User: The target is molybdopterin converting factor 2 (subunit 1) from Legionellaceae, possibly just one domain of it, and the binder is an 86-residue minibinder.

Target: MYEYQLIEFSSERKEIQLVSNKSNLQQILAEFYKEKYEQLFDEEGCSKGYISVFINSKQMTSTKDITLRSNDEICIVASISGG

Starting design: SPEERRVYNQVRILVDMLKDGKITEESARNFLVQKQNLRELRYARRDAIRLKREYEAQPPSEYNRRIVRAYGILIRLIRQVERERQ

The predicted pose of the binder on its target:
């Protein structure tokens, strides 16, 4: 089992510890977000709209083919339009 | 306006990430390049400068010092991207 830190940056900052037997980023995010995953990412794993993904402070253009190590940090930035 | 509010939120999010080392300067610069046009960058610079001054007016603390430093970094990055687009 691997442990990851997920931080969602939006109107509120949410920090969540994930525990998973997966090391593939796309699988980890799909497992966590479930049906919401398709609202955030396309079939190629690219973020939709104003969603950005950072792994250990570095921006990723796609979640596809990225392997994480235990204790890696996943930051999801969701820019919000209007109030 | 919704555009101004979105830019304001993006500024606050970037500073929050910068103050805690959750984003590199290079990645923050790339965010500005990818997610903001020239008009939005001008809003972002205005907001970042105003917010930096507000925190500078607060009593000194480690927290406020980190935020002020992060705003300084962000303002520099915004100005760099603005210049490149003009």

How does this design sit on the target?

Reply: All structures and binding outcomes here are predictions from modeled complexes, not measurements. In the binder's first helix, Ile13 and Met17 rest on target Phe9, with Met17 also reaching Phe54 and Val77. Binder Asp16 and Asp20 form salt bridges with target Arg13. In the following loop, Lys22 pairs with target Glu73, while Ser27 and Gln34 in the second helix hydrogen-bond to target Gln59.

User: The first round makes N9Y, D16S and M17F in the binder. Does predicted affinity rise or fall?

Reply: It falls, so the starting design stays. The variant has no reliable modeled pose. Binder Asn9 only grazes target Ile80 beforehand, whereas Asp16 and Met17 both make substantial contacts, but the three mutations cannot be separated here.

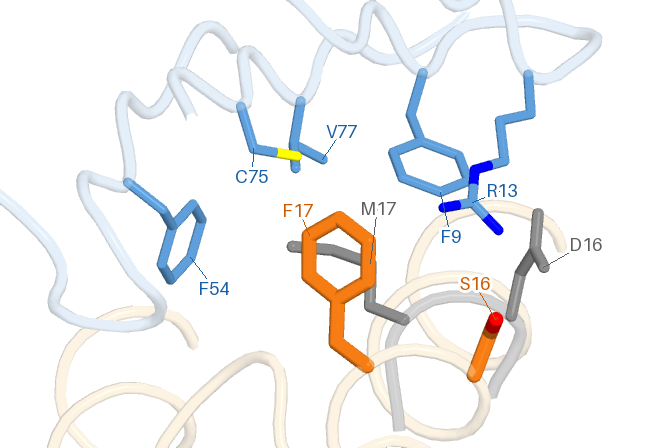
M17F and D16S near target Phe9, Arg13 and Phe54, with old side chains gray, new ones orange and target residues blue. Dashes in these pictures mark polar contacts in a single prediction; the text counts only contacts that most of the models share.

User: Suppose only M17F is present. Is this expected to be a poorer binder?

Reply: Yes, a poorer one, again without a dependable pose, and it is dropped. Flexible methionine fits against target Phe9, Phe54 and Val77. A rigid ring suits that greasy patch chemically, but may lack room with its present neighbors.

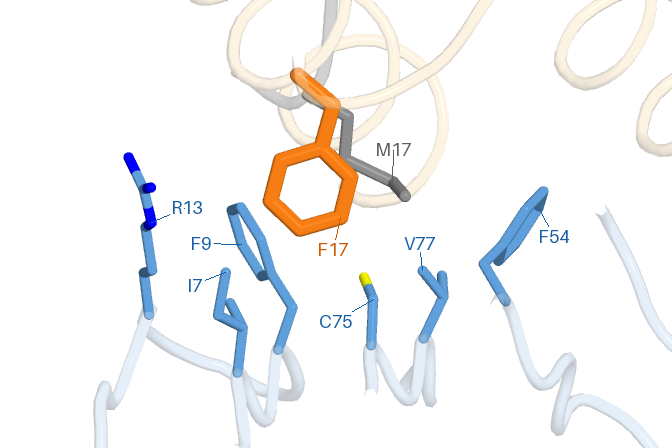
M17F beside target Phe9, Phe54, Cys75 and Val77.

User: What is the net predicted effect of F31N?

Reply: A net gain in binding, making this the best design so far. Binder Phe31 hardly engages the target, whereas Asn31 hydrogen-bonds to target Ser52 and Gln59. A small amide probably suits these polar partners better than a ring does. Binder Met17 also gains contact with target Cys75, and Lys35 bonds to the backbone of target Ile51.

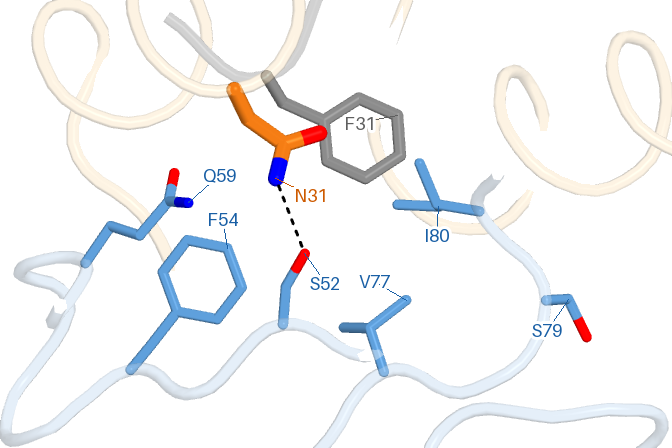
F31N with target Ser52, Phe54 and Gln59.

User: True or false: with Asn31 carried forward, N9Y weakens predicted binding.

Reply: True, it becomes much weaker, and Asn9 stays. The asparagine brushes target Ser79, while the tyrosine lies against target Ser11. That exchange does not explain so large a loss.

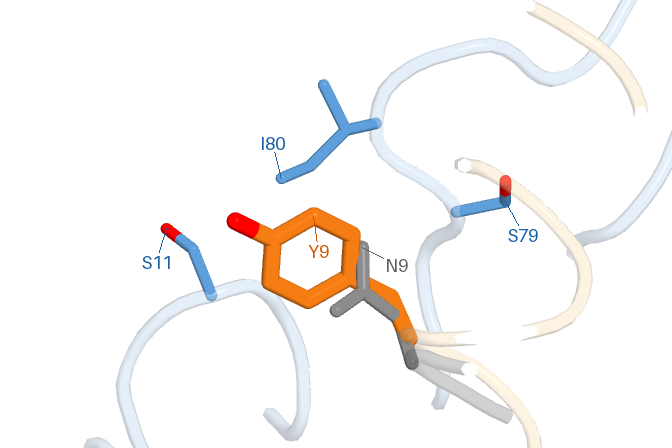
N9Y near target Ser11, Ser79 and Ile80.

User: Could N9Y, M17F and Q34D together cost the binder some of its modeled grip?

Reply: Yes, the grip loosens greatly, no credible pose emerges, and the set is discarded. Binder Gln34 hydrogen-bonds to target Gln59, which a shorter aspartate might not reach. However, each of the other mutations has already hurt alone, so Q34D cannot be singled out.

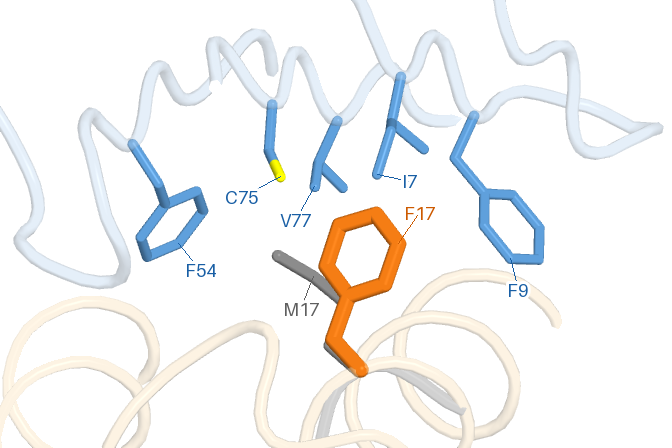
M17F with target Phe9, Phe54, Cys75 and Val77.

User: Does a variant with N9Y, D16S and I73V gain or lose predicted affinity?

Reply: It loses a great deal and is not kept. Its placement is too uncertain to read new contacts. Serine cannot preserve binder Asp16's salt bridge to target Arg13, and binder Ile73 has no lasting target contact to lose. N9Y could account for much of the drop.

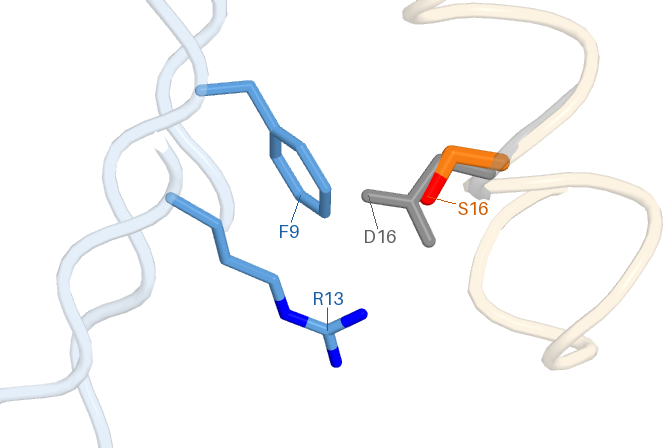
D16S beside target Phe9 and Arg13.

User: Suppose D16S comes alone. Is the binder predicted to be poorer?

Reply: Yes, poorer, so Asp16 stays. The salt bridge to target Arg13 disappears, and Ser16 only skims Arg13 and Phe9. This isolated change suggests that the negative charge facing the arginine is useful.

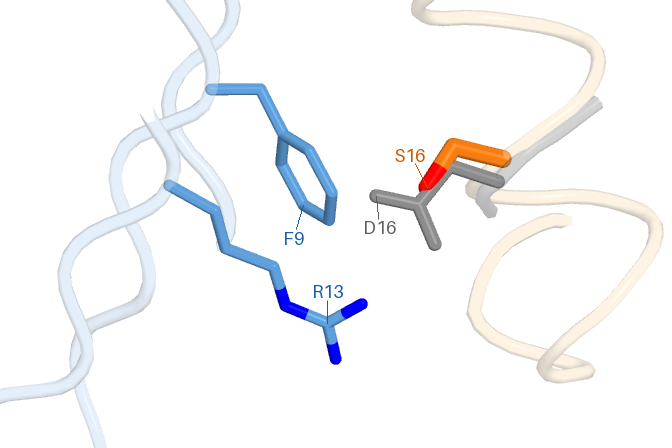
D16S with target Arg13 and Phe9.

User: What does I13A do to computed binding overall?

Reply: It brings a net loss and is set aside. Binder Ile13 covers target Phe9, Ser10, Val77 and Ser79, while alanine keeps only Phe9 and Val77. Binder Gly21 and Thr24 also lose their backbone hydrogen bonds to target Ser57. With Met17 next door, the smaller side chain may leave the interface underfilled.

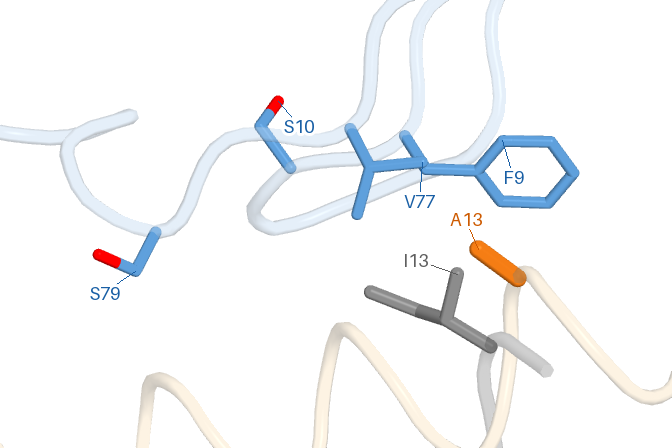
I13A among target Phe9, Ser10, Val77 and Ser79.

User: True or false: R6Y, D20Y and E40L together make a weaker predicted binder.

Reply: True, far weaker, with no trustworthy pose, and none is retained. Binder Arg6 rests on target Ser81, Asp20 pairs with target Arg13, and Glu40 makes no consistent target contact. Removing the Asp20 charge is a plausible cause, but it is not tested alone.

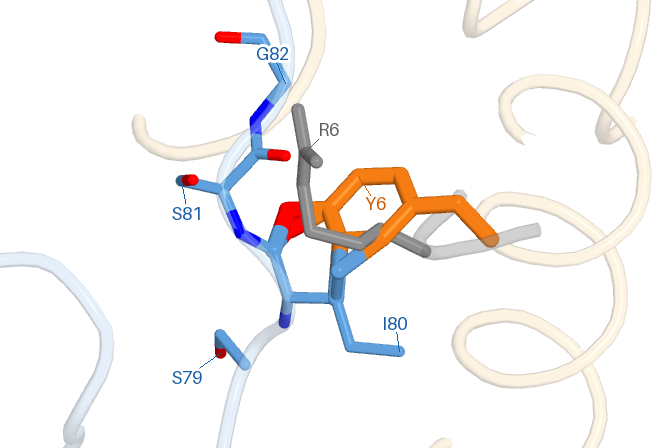
R6Y near target Ser79, Ile80, Ser81 and Gly82.

User: Could S27A loosen the predicted grip?

Reply: Yes, it loosens, so Ser27 remains. The serine sits against target Phe54 and hydrogen-bonds to the backbone of target Ser57 and Gln59. Alanine lacks the hydroxyl and scarcely reaches any of them. Backbone bonds from binder Thr24 and Asn31 vanish too, suggesting that the serine steadies this whole stretch.

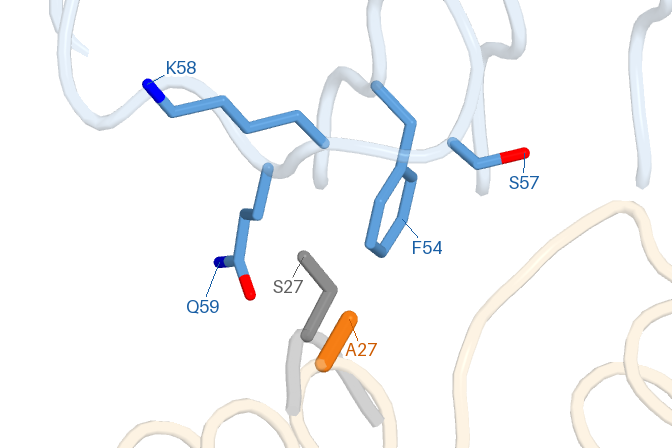
S27A with target Phe54, Ser57 and Gln59.

User: With R6W, I13V and N31L, does modeled affinity go up or down?

Reply: Down, and the F31N design remains the best so far. Binder Trp6 extends contact from target Ser81 to Ile80 and Gly82, bonding to the Ile80 backbone. But Val13 holds only target Ser10, and Leu31 trades the hydrogen bonds to target Ser52 and Gln59 for contact with Phe54. Those losses may outweigh anything the tryptophan adds.

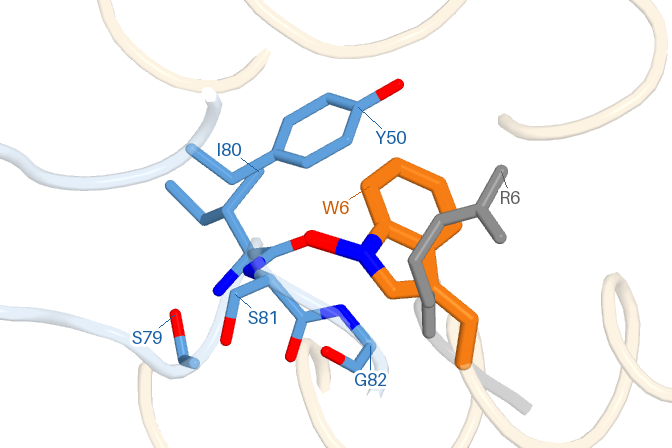
R6W beside target Ile80, Ser81 and Gly82.

User: Suppose the binder carries I13S, S27Q and Q34D. Would its predicted binding suffer?

Reply: Yes, severely, and the variant, which has no convincing pose, is dropped. It replaces a hydrophobic contact with target Phe9 and Val77 with a polar group, lengthens the small residue beside target Phe54, and shortens a partner of target Gln59. Any of these could contribute.

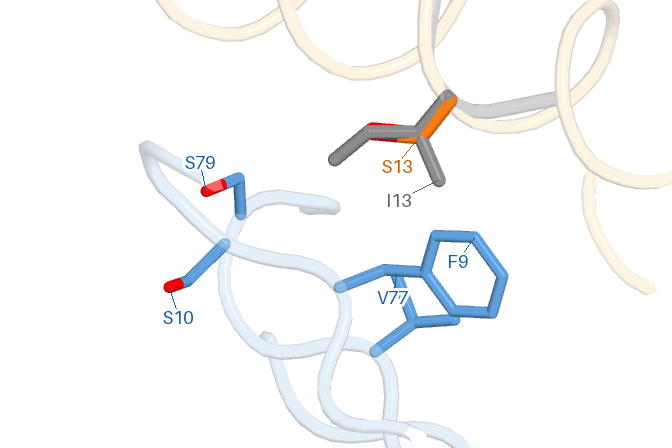
I13S, with the variant laid onto the earlier design's pose, near target Phe9, Ser10, Val77 and Ser79.

User: What net effect is computed for N9D?

Reply: A net loss, so it is not adopted. Binder residue 9 goes from grazing target Ser79 to grazing Ile80, and binder Met17 loses target Cys75. The new charge finds no partner, though such faint contacts leave the cause unclear.

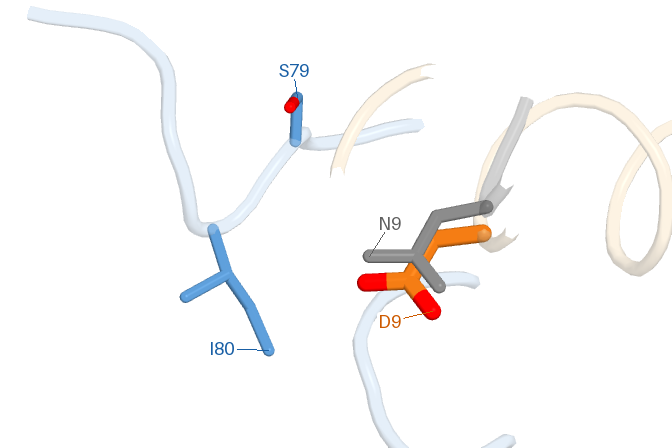
N9D near target Ser79 and Ile80.

User: True or false: S27V weakens binding in the predictions.

Reply: True, by a large margin, and Ser27 stays. No pose can be assigned with confidence. Like alanine, valine cannot make the side-chain hydrogen bonds to the backbone of target Ser57 and Gln59. Its branching may also crowd target Phe54, which would fit the greater loss.

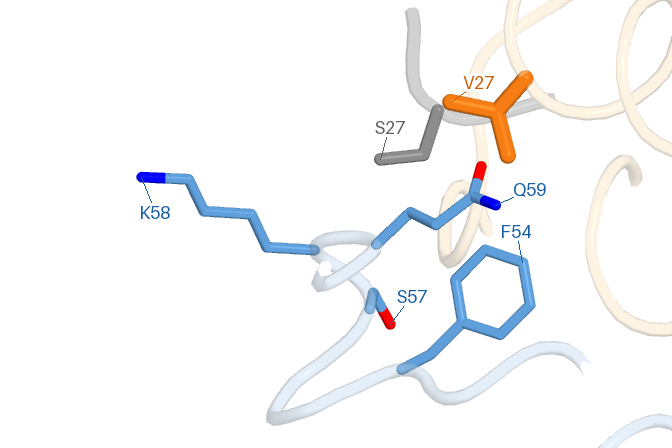
S27V beside target Phe54, Ser57 and Gln59.

User: Could E3D, I13A and M17F together cost some predicted grip?

Reply: No, the grip tightens greatly, and this becomes the best design so far. Binder Phe17 keeps methionine's contacts with target Phe9, Phe54, Cys75 and Val77 and adds Ile76. Ala13 retains target Phe9 and Val77. Binder Asn9 now meets target Ser11, while Arg12 lies on target Phe9 and bonds to the Ser11 backbone. The gain comes despite lost hydrogen bonds from binder Gly21, Thr24 and Ser27.

I13A and M17F each hurt alone in earlier designs. They sit one helical turn apart, so alanine plausibly makes room for the ring and lets the helix settle differently. That remains an inference: residue 3 has no stable target contact before or after, but E3D's contribution is not isolated.

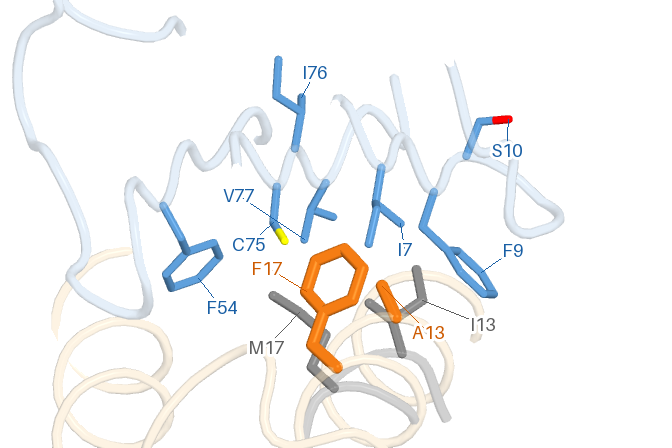
M17F and I13A with target Phe9, Phe54, Cys75, Ile76 and Val77.

User: On this new background, does N9Y gain or lose predicted affinity?

Reply: Neither, it is about the same, and Asn9 is kept. Both side chains contact target Ser11, although binder Arg12 loses its bond to that residue's backbone. The same mutation was very costly earlier, so its effect seems to depend on the surrounding interface.

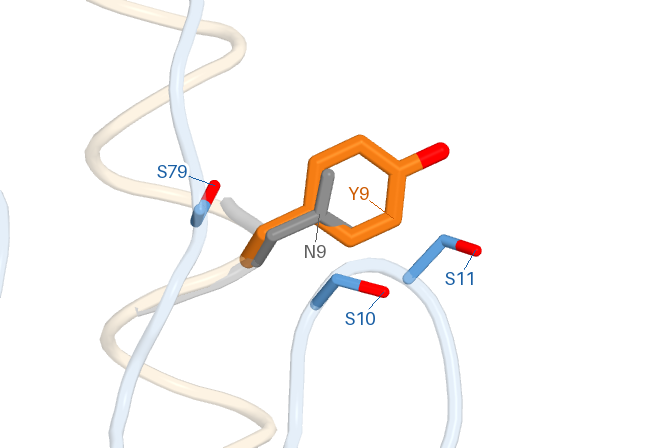
N9Y near target Ser10, Ser11 and Ser79.

User: Suppose F17I, I23E and K35N are introduced. Is a poorer binder expected?

Reply: Yes, a much poorer one with no reliable pose, so all are discarded. Together they remove the binder's central ring, put a charge where Ile23 meets target Phe54, and shorten Lys35, which bonds to the backbone of target Gly49 and Ile51. Their individual costs are unknown.

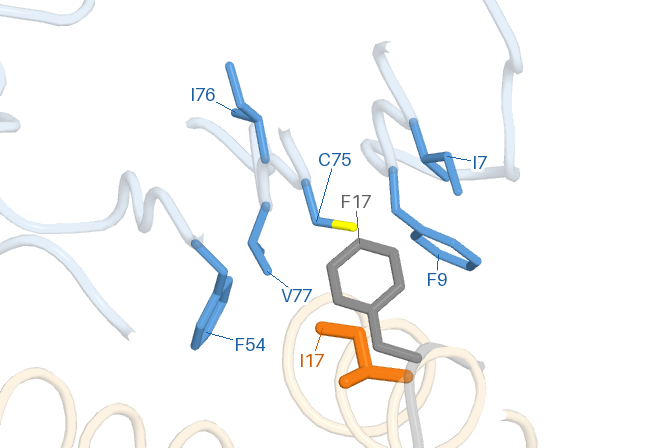
F17I, with the variant laid onto the earlier design's pose, among target Phe9, Phe54, Cys75 and Val77.

User: What is the net predicted effect of D3Q, A13V and N31Y?

Reply: A large net loss, and the variant is not carried forward. Its pose is uncertain. Binder Val13 might crowd Phe17, and Tyr31 puts a ring where asparagine bonds to target Ser52 and Gln59. Both ideas fit earlier rounds, but neither is isolated here, nor is the change at residue 3, away from the interface.

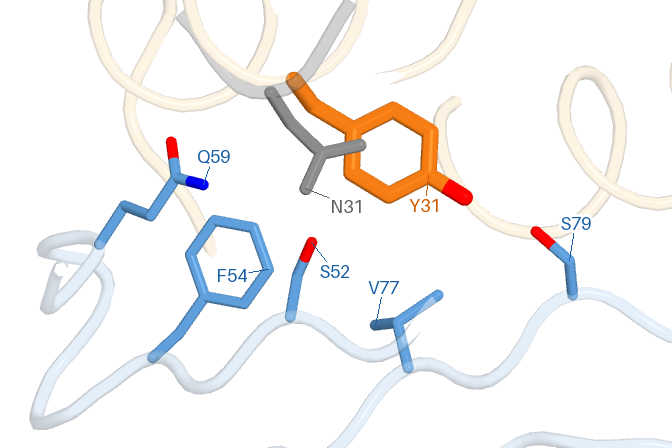
N31Y with target Ser52, Phe54 and Gln59.

User: Which design is best overall, and what does this target want from a binder?

Reply: The best carries E3D, I13A, M17F and F31N. It is predicted to bind far better than the start, with a confidently modeled interface.

Final design: SPDERRVYNQVRALVDFLKDGKITEESARNNLVQKQNLRELRYARRDAIRLKREYEAQPPSEYNRRIVRAYGILIRLIRQVERERQ

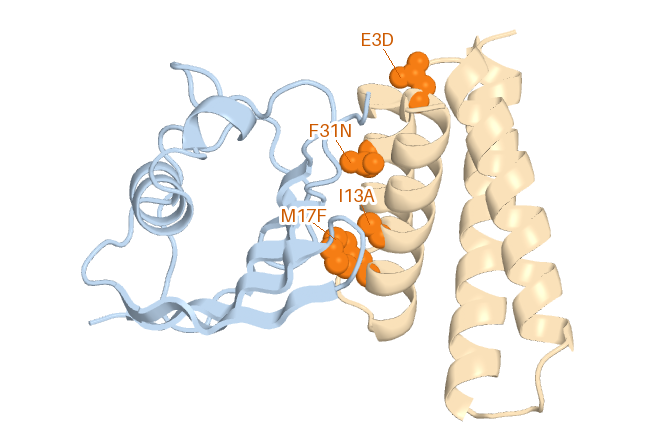
The whole final complex, with the target pale blue, the binder pale orange and side chains that differ from the start as orange spheres.

The predictions favor a hydrophobic center over target Phe9, Phe54, Cys75, Ile76 and Val77, best supplied here by binder Phe17 together with a small Ala13, with Ile23 alongside. Around it, they favor compact polar side chains: Ser27 for the backbone of target Ser57, and Asn31 for target Ser52 and Gln59. They also favor an acidic residue at binder position 16, facing target Arg13. Binder Asp20, Lys22, Gln34 and Lys35 add salt bridges or hydrogen bonds, though none is tested alone.

The predictions argue against removing the hydroxyl at binder position 27, placing bulky hydrophobic groups at 31, or neutralizing 16. Neither tyrosine nor aspartate improves on asparagine at 9. Positions 13 and 17 are best chosen together, since mutations that are unfavorable separately can belong to the strongest predicted combination.